Scientist: The target is the HNS binding protein from Autographiviridae: MNDLIKVCTAIHQDPKAFQSDYARKHAYHIAEAASRGLITCITMGLNRGKWFVTQAGLELVKTQQQ

The starting design is this minibinder: SSQAERDHILVALKVIQIFSRMFELLDKFGDNPPPSVQRAAERLQRAAYSAQLSLAKGELSKEEAEAILEEEFEKFKAEVEAN

Predicted starting complex, target first:
């Protein structure tokens, strides 16, 4: 749980490309977050292919920090 | 086990390769993929990471996870071709 929240927080602070070293290093928690709909890399334009936190992911992060 | 760790790494790399192929197909539409194509991409993303996670949990073999990845990619590709 804490590692999932850390990964979502890091992505929220600094979007990571899906092929980045960060995404490779954290592959398990990226898979967990994406499978739960907490992050997505299906993005357009200049942010194409970067992980972003969804509204659901933001709600999870905020709940754990309160 | 070290075999499970290697299998997880190999499937995680395959997911990245699948997503590279997905984005190459999405480039056809620039910034404006049809809604059905965008939904298919989102479905591929969820299915791919669900398979990878199930592999990591020991619920799928490497071969089963790879088969799911290819099957889901072909569904996405078919949607792109239909548009």

Colleague: All structures and outcomes here are computed, with each effect judged from a predicted interface rather than measured.

Scientist: The first trial makes the binder edits F19L, Q45M, Y49K and K57E. F19 rests on target F18 and C41, Q45 hydrogen-bonds to target T40 and the C41 backbone, and Y49 covers target I30, A31, A34 and W51. K57 only grazes target Y28. What happens?

Colleague: The set is predicted to destabilize the complex severely, leaving no reliable binding pose. Methionine cannot replace glutamine's hydrogen bonds, and lysine brings charge to a nonpolar patch, so either could be responsible. The starting design remains the reference, the best so far, on which each trial builds.

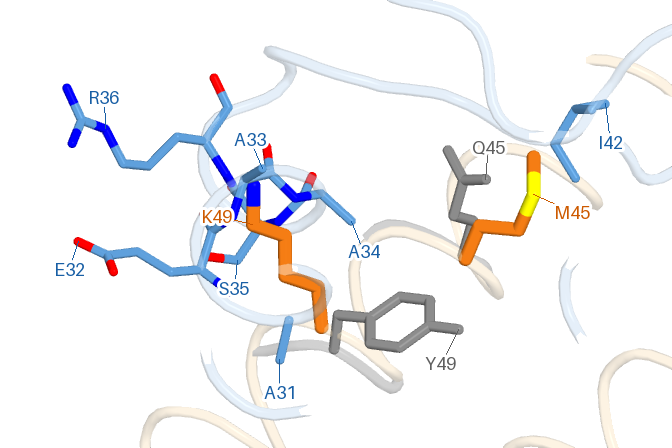
Binder edits Q45M and Y49K, overlaid on the earlier pose near target A31, A34 and I42, with old side chains gray, new ones orange and target residues blue. Throughout, dashed lines are the polar contacts of just the one model drawn; a bond that most other predictions lack is treated as absent in the text.

Scientist: What about S20D with Y49F? Binder S20 brushes target F18, and Y49 lies on that nonpolar patch.

Colleague: A large destabilization is predicted. F49 keeps target A31, A34 and W51 but loses I30, while D20 skims target Q19. Binder I16 also leaves target R24. The new charge beside the interface may be the problem, though this pair cannot separate it from the lost hydroxyl.

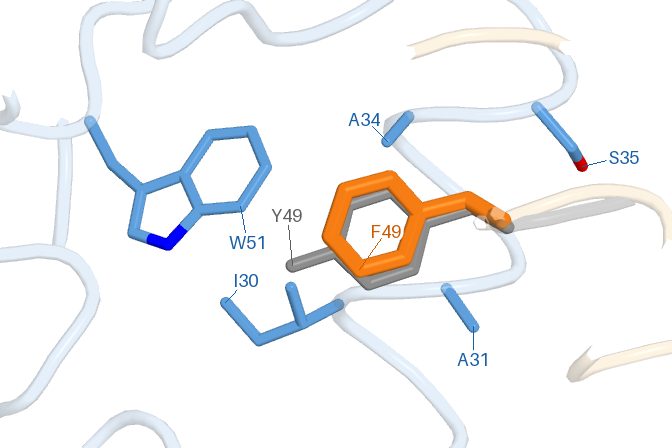
Binder edit Y49F, with target I30, A31, A34 and W51.

Scientist: Next come I16Q and A41M. Binder I16 sits against target F18, Q19 and R24, and A41 touches target I42.

Colleague: These are predicted to stabilize the complex, and both enter the reference. Q16 gives up target R24 but hydrogen-bonds to the F18 backbone, while M41 reaches target M44 as well as I42. Binder S20 gains a hydrogen bond to target Q19. An amide plausibly suits the exposed backbone of that loop, although the added nonpolar contact could matter too.

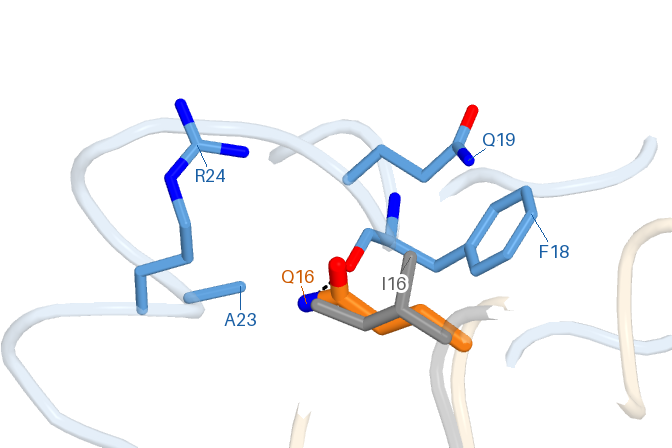
Binder edit I16Q, with target F18, Q19 and R24.

Scientist: How do D31S and Y49K fare? Binder D31, in a loop, lightly touches target M44 and G45. Y49 now contacts target A31, A34, S35 and W51.

Colleague: They are predicted to destabilize the complex sharply, and no dependable pose emerges. Since D31 makes so little contact, the likelier cause is trading a broad ring for a flexible, charged chain that is costly to bury.

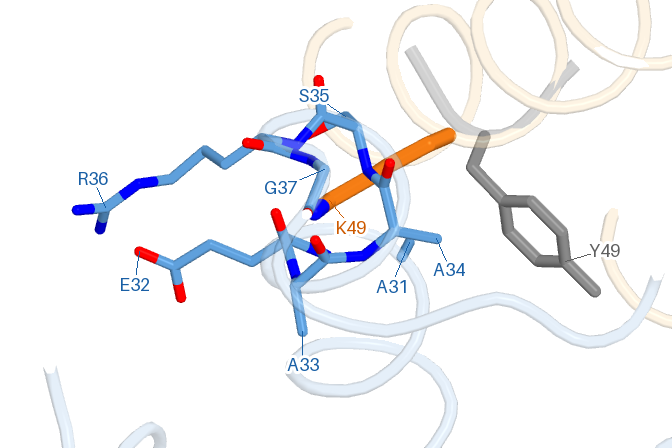
Binder edit Y49K, overlaid on the earlier pose near target A31, A34 and S35.

Scientist: Take M22L, G30N, Q45L and L53K. Binder M22 leans on target I42, G30 grazes target M44, Q45 bonds to target T40 and C41, and L53 meets target Y28 and E32.

Colleague: The prediction is a heavy loss of stability, with the binder's placement uncertain. Leucine at 45 would leave the target's polar groups without a partner, though the other edits may contribute.

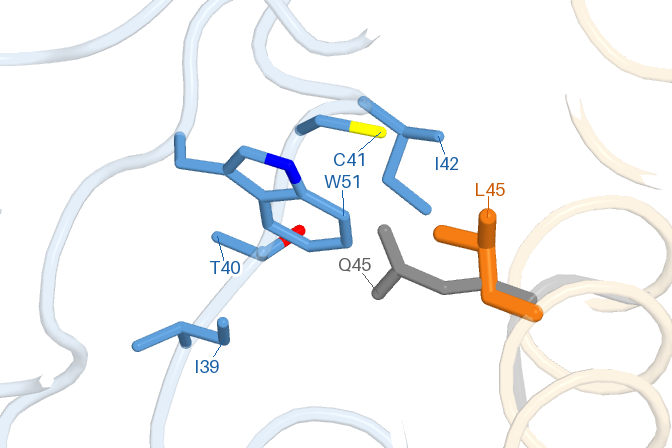
Binder edit Q45L, overlaid on the earlier pose near target T40, C41, I42 and W51.

Scientist: And H8L, L13E, G30M and R46T? Binder H8 contacts target A27 and Y28, while L13 and G30 skim target R24 and M44, respectively. R46 lies against target S35 and hydrogen-bonds to its backbone.

Colleague: Together they are predicted to destabilize the complex, though less drastically. L8, E13 and M30 make no lasting contact, and T46 hardly reaches target S35. Threonine is probably too short to replace arginine's bond. The pose may survive because these changes lie toward the rim.

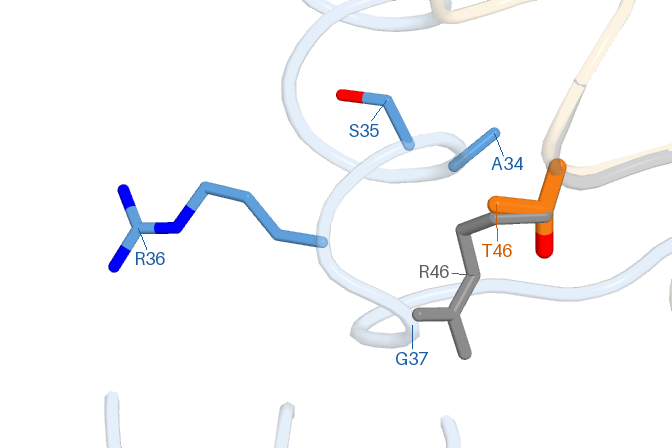
Binder edit R46T, with target A34, S35 and R36.

Scientist: Now consider Q16Y, M41W, Q45K and Y49I. Binder Q16 bonds to the target's F18 backbone, M41 touches target I42 and M44, Q45 bonds to target T40 and C41, and Y49 lies over target A31, A34 and W51.

Colleague: Predicted stability falls steeply, and no convincing arrangement is found. Both hydrogen-bonding amides disappear along with the ring at 49, and tryptophan may crowd the target loop. No single edit can be blamed.

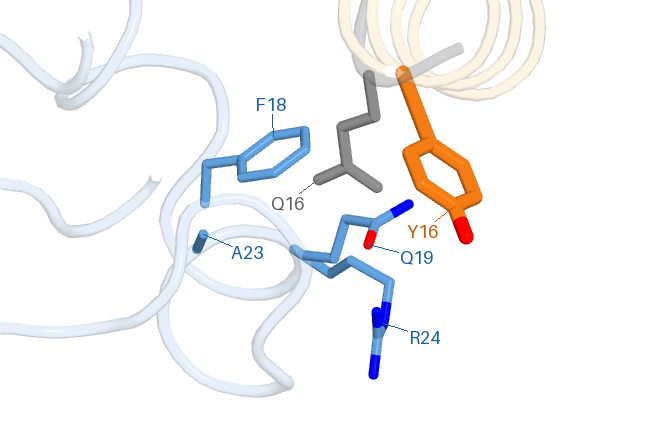
Binder edit Q16Y, overlaid on the earlier pose near target F18, Q19 and R24.

Scientist: L13V, E42Q, Q45R and R46K sound chemically milder. Binder L13 grazes target R24, E42 rests on target I42, Q45 bonds to target T40 and C41, and R46 bonds to the target's S35 backbone.

Colleague: They are predicted to destabilize the complex greatly, with no trustworthy pose. Q45R is my main suspect. Glutamine both donates and accepts hydrogen bonds, whereas arginine is larger, charged and only a donor.

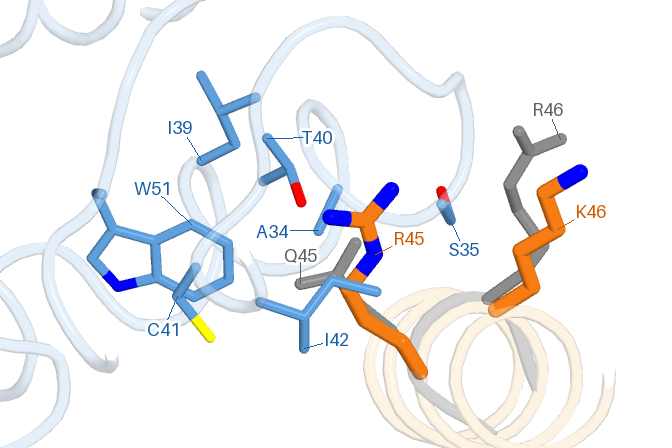
Binder edits Q45R and R46K, overlaid on the earlier pose near target S35, T40, C41 and I42.

Scientist: What follows from F19L, Q38M, M41A and Y49F? Binder F19 touches target F18, C41 and I42, and Q38 has no consistent partner. M41 meets target I42 and M44, while Y49 covers target A31, A34, S35 and W51.

Colleague: This combination is predicted to stabilize the complex and becomes the reference. M38 takes over the contacts with target I42 and M44, as the restored A41 keeps only I42. L19 retains just target F18, F49 adds target I30, and binder E42 gains a hydrogen bond to target T40. Better nonpolar fit is a plausible reason. Y49F is evidently tolerable here, which points toward S20D in the earlier pair, although the backgrounds differ.

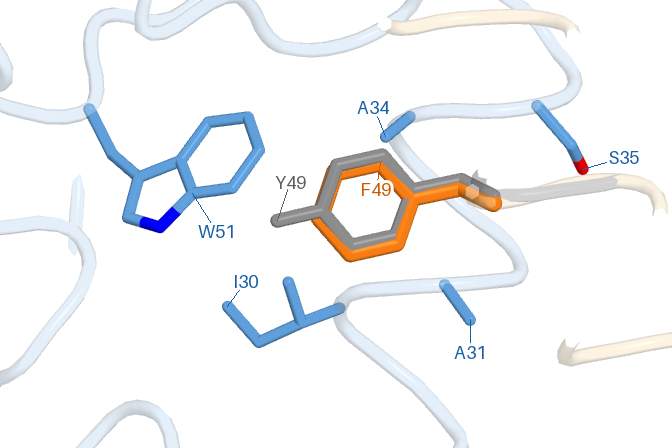
Binder edit Y49F, with target I30, A31, A34 and W51.

Scientist: Then there are D27A, M38Q, Q45M and F49R. Binder D27 forms a salt bridge with target R48, M38 rests on target I42 and M44, Q45 bonds to target T40 and C41, and F49 covers the patch around target A34.

Colleague: A major destabilization is predicted, with no pose to rely on. The edits remove the means of making both the salt bridge and the central hydrogen bonds, and put charge on a nonpolar surface. Any of these could be costly.

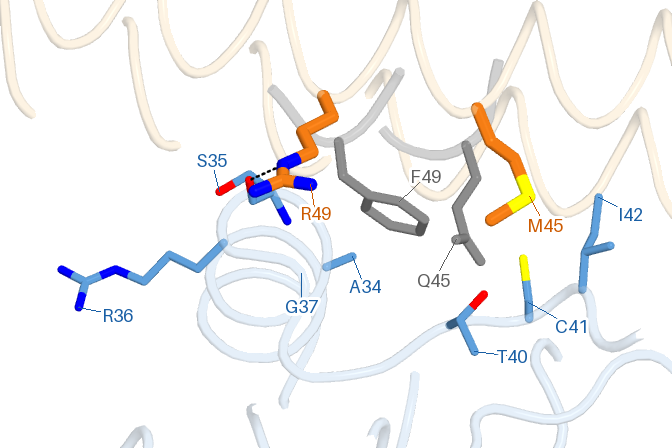
Binder edits Q45M and F49R, with target A34, S35, T40 and C41.

Scientist: How about S20A, G30A, L53P and A56L? Binder S20 contacts target F18, and G30 brushes target M44. L53 and A56 both touch target Y28, with L53 also reaching E32.

Colleague: The complex is predicted to be much less stable. L56 still meets target Y28 and the alanines make only glancing contacts, but P53 loses its partners. Proline lacks the backbone NH that a helix needs, so it may also distort the binder's second helix.

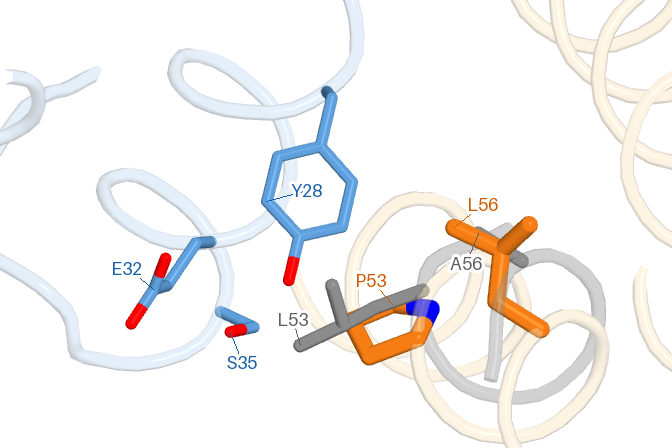
Binder edits L53P and A56L, with target Y28, E32 and S35.

Scientist: Suppose the edits are F23D, D27N, A41Q and R46G. Binder F23 nestles among target F18, C41, R48 and G49, and D27 pairs with that R48. A41 touches target I42, and R46 touches target S35.

Colleague: They are predicted to destabilize the complex markedly, and the binder shifts. D23 forms a salt bridge with target R48 and N27 hydrogen-bonds to it, but position 23 loses target F18 and C41. Q41 meets target T43, and G46 has no partner. Relocating the salt bridge apparently cannot make up for the lost packing.

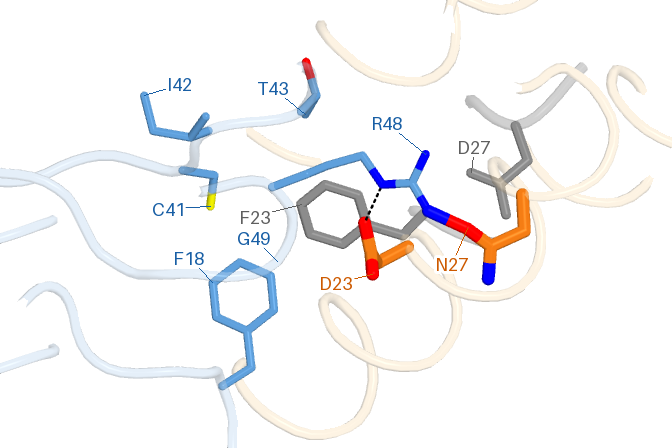
Binder edits F23D and D27N, with target F18, C41, R48 and G49.

Scientist: What of L19K, E24D, R46Y and F49L? Binder L19 lies against target F18, E24 skims target R48, R46 meets target S35, and F49 spans target I30, A31, A34 and W51.

Colleague: The predicted destabilization is large, and the binder finds no credible placement. Leucine is nonpolar but may cover too little of that patch. The new charge beside target F18 is another candidate.

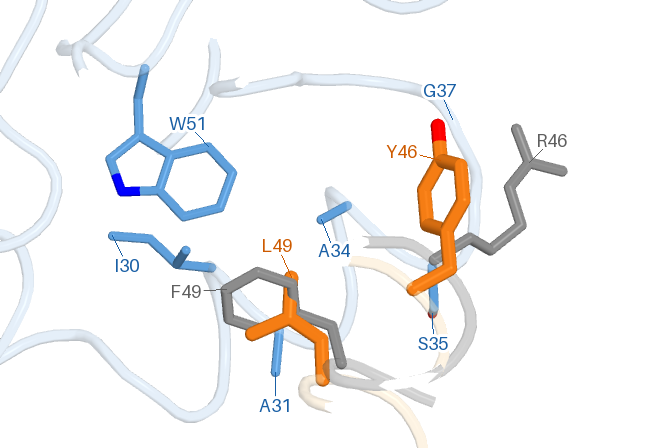
Binder edits F49L and R46Y, with target A31, A34, S35 and W51.

Scientist: Another trial combines L19R, S20N, D27P and F49V. Binder L19 and S20 both contact target F18, D27 pairs with target R48, and F49 lies on the same patch.

Colleague: Stability is predicted to drop sharply, again without a reliable pose. Valine is much smaller than the ring it replaces, and proline removes the acid while probably straining the first helix. Their effects cannot be separated from the other changes.

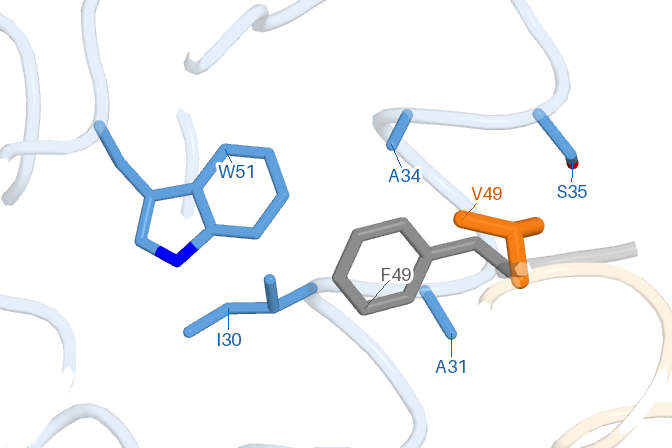
Binder edit F49V, with target I30, A31, A34 and W51.

Scientist: And just F23V with M38R? Binder F23 contacts target F18, C41, R48 and G49, while M38 contacts target I42 and M44.

Colleague: That pair is predicted to destabilize the complex strongly. V23 keeps only target F18 and R48, R38 makes no persistent contact, and binder Q16 loses its backbone hydrogen bond. Both edits give up packing against the same target loop, which likely explains the loss.

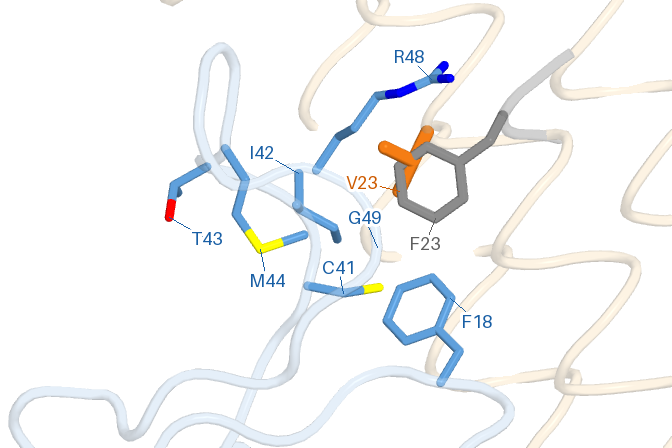
Binder edit F23V, with target F18, C41, R48 and G49.

Scientist: What if binder F23, beside target F18 and R48, and F49, over target A34 and W51, change through F23R and F49M?

Colleague: The result is a large predicted destabilization. R23 hydrogen-bonds to the target's T43 backbone but sits close to target R48, where like charges probably repel. M49 retains much of its patch, exchanging target I30 for S35. Binder H8 and M22 lose contacts too.

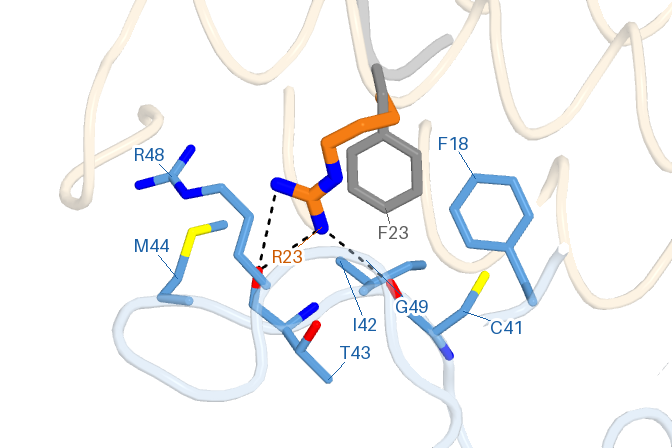
Binder edit F23R, with target F18, T43 and R48.

Scientist: Consider L13M, M22N, D31S and Q45D. Binder L13 has no regular partner, M22 rests on target I42, and D31 grazes target M44 and G45. Q45 bonds to target T40 and C41 and touches I42 and W51.

Colleague: These are predicted to destabilize the complex substantially. D45 keeps only target I42, N22 scarcely reaches it, and little changes at 13 or 31. Aspartate is shorter than glutamine and cannot normally donate a hydrogen bond, so polarity alone seems insufficient at 45.

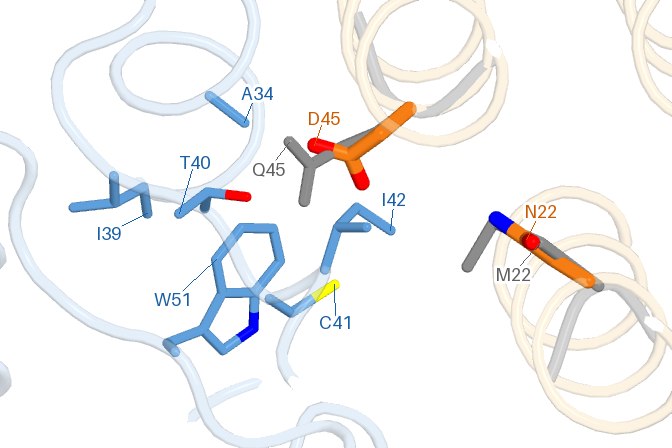
Binder edits Q45D and M22N, with target T40, C41, I42 and W51.

Scientist: L19F and F49Y restore the starting residues. Binder L19 touches target F18, and F49 touches target I30, A31, A34 and W51. How does that compare?

Colleague: The reversal is predicted to destabilize the complex, though not severely. F19 adds target C41 and Y49 keeps the same partners, while binder E42 loses its bond to target T40 and S20 gains one to target Q19. The contacts do not clearly explain the outcome, but at least one of L19 and F49 appears to help the reference.

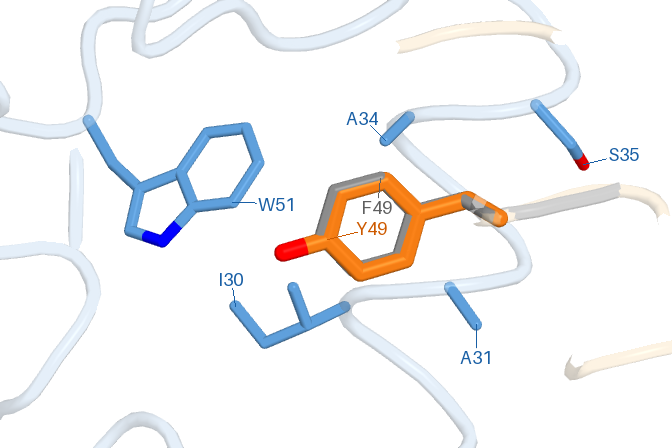
Binder edit F49Y, with target I30, A31, A34 and W51.

Scientist: What about L19W, F23W, D27E and A56P? Binder L19 and F23 share target F18, with F23 also meeting target C41, R48 and G49. D27 pairs with target R48, and A56 touches target Y28.

Colleague: A steep loss of stability is predicted. W19 adds target C41 and I42, but W23 trades target F18 and C41 for M44. E27 fails to keep the salt bridge, and P56 leaves target Y28. The bulkier rings may displace their neighbors, and proline may disturb the helix.

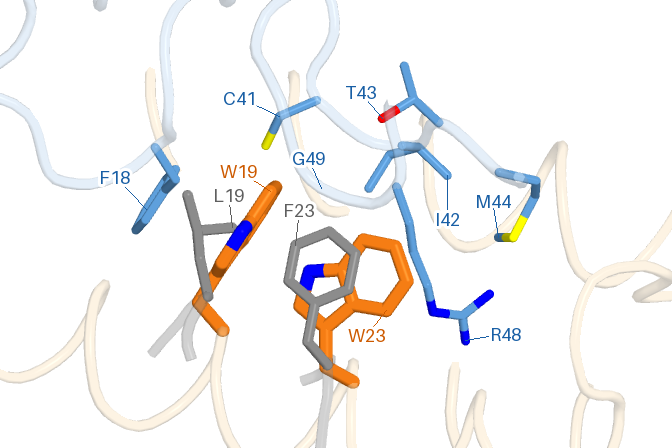
Binder edits F23W and L19W, with target F18, C41, M44 and R48.

Scientist: Which design comes out best overall?

Colleague: The reference from the ninth trial, which carries I16Q, F19L, Q38M and Y49F. It is predicted to form a more stable complex than the starting design, with a confidently modelled interface. Its sequence is: SSQAERDHILVALKVQQILSRMFELLDKFGDNPPPSVMRAAERLQRAAFSAQLSLAKGELSKEEAEAILEEEFEKFKAEVEAN

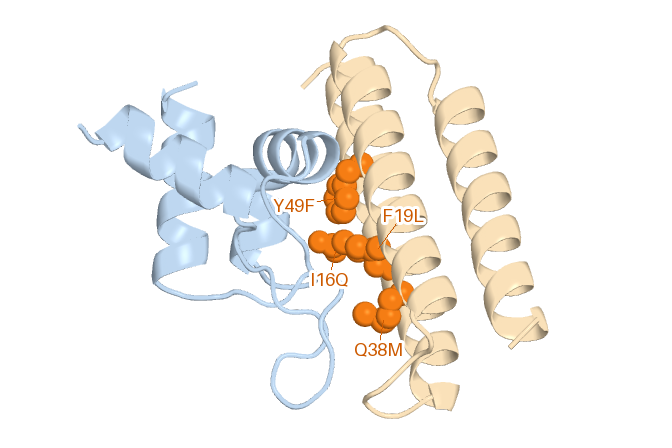
The whole final complex, with the target pale blue, the binder pale orange and side chains that differ from the start as orange spheres.

Scientist: So what does this target want from a binder?

Colleague: The predictions favor glutamine at binder position 45, bonding to target T40 and the C41 backbone, and an aromatic ring at 49, over target I30, A31, A34 and W51. Every set that replaces that glutamine or removes that ring fares far worse. They also favor phenylalanine at 23, between target F18 and R48, with aspartate at 27 for the salt bridge.

Around that core, the preferred binder has glutamine at 16 for the target's F18 backbone, leucine at 19 paired with phenylalanine at 49, and methionines at 22 and 38 against target I42. H8, L53 and A56 cover target Y28, and R46 reaches target S35.

The predictions argue against charge at binder positions 19, 23, 45 and 49, smaller side chains in place of the central rings, and prolines in the helices. Because the edits always come in groups, each single-position preference remains an inference.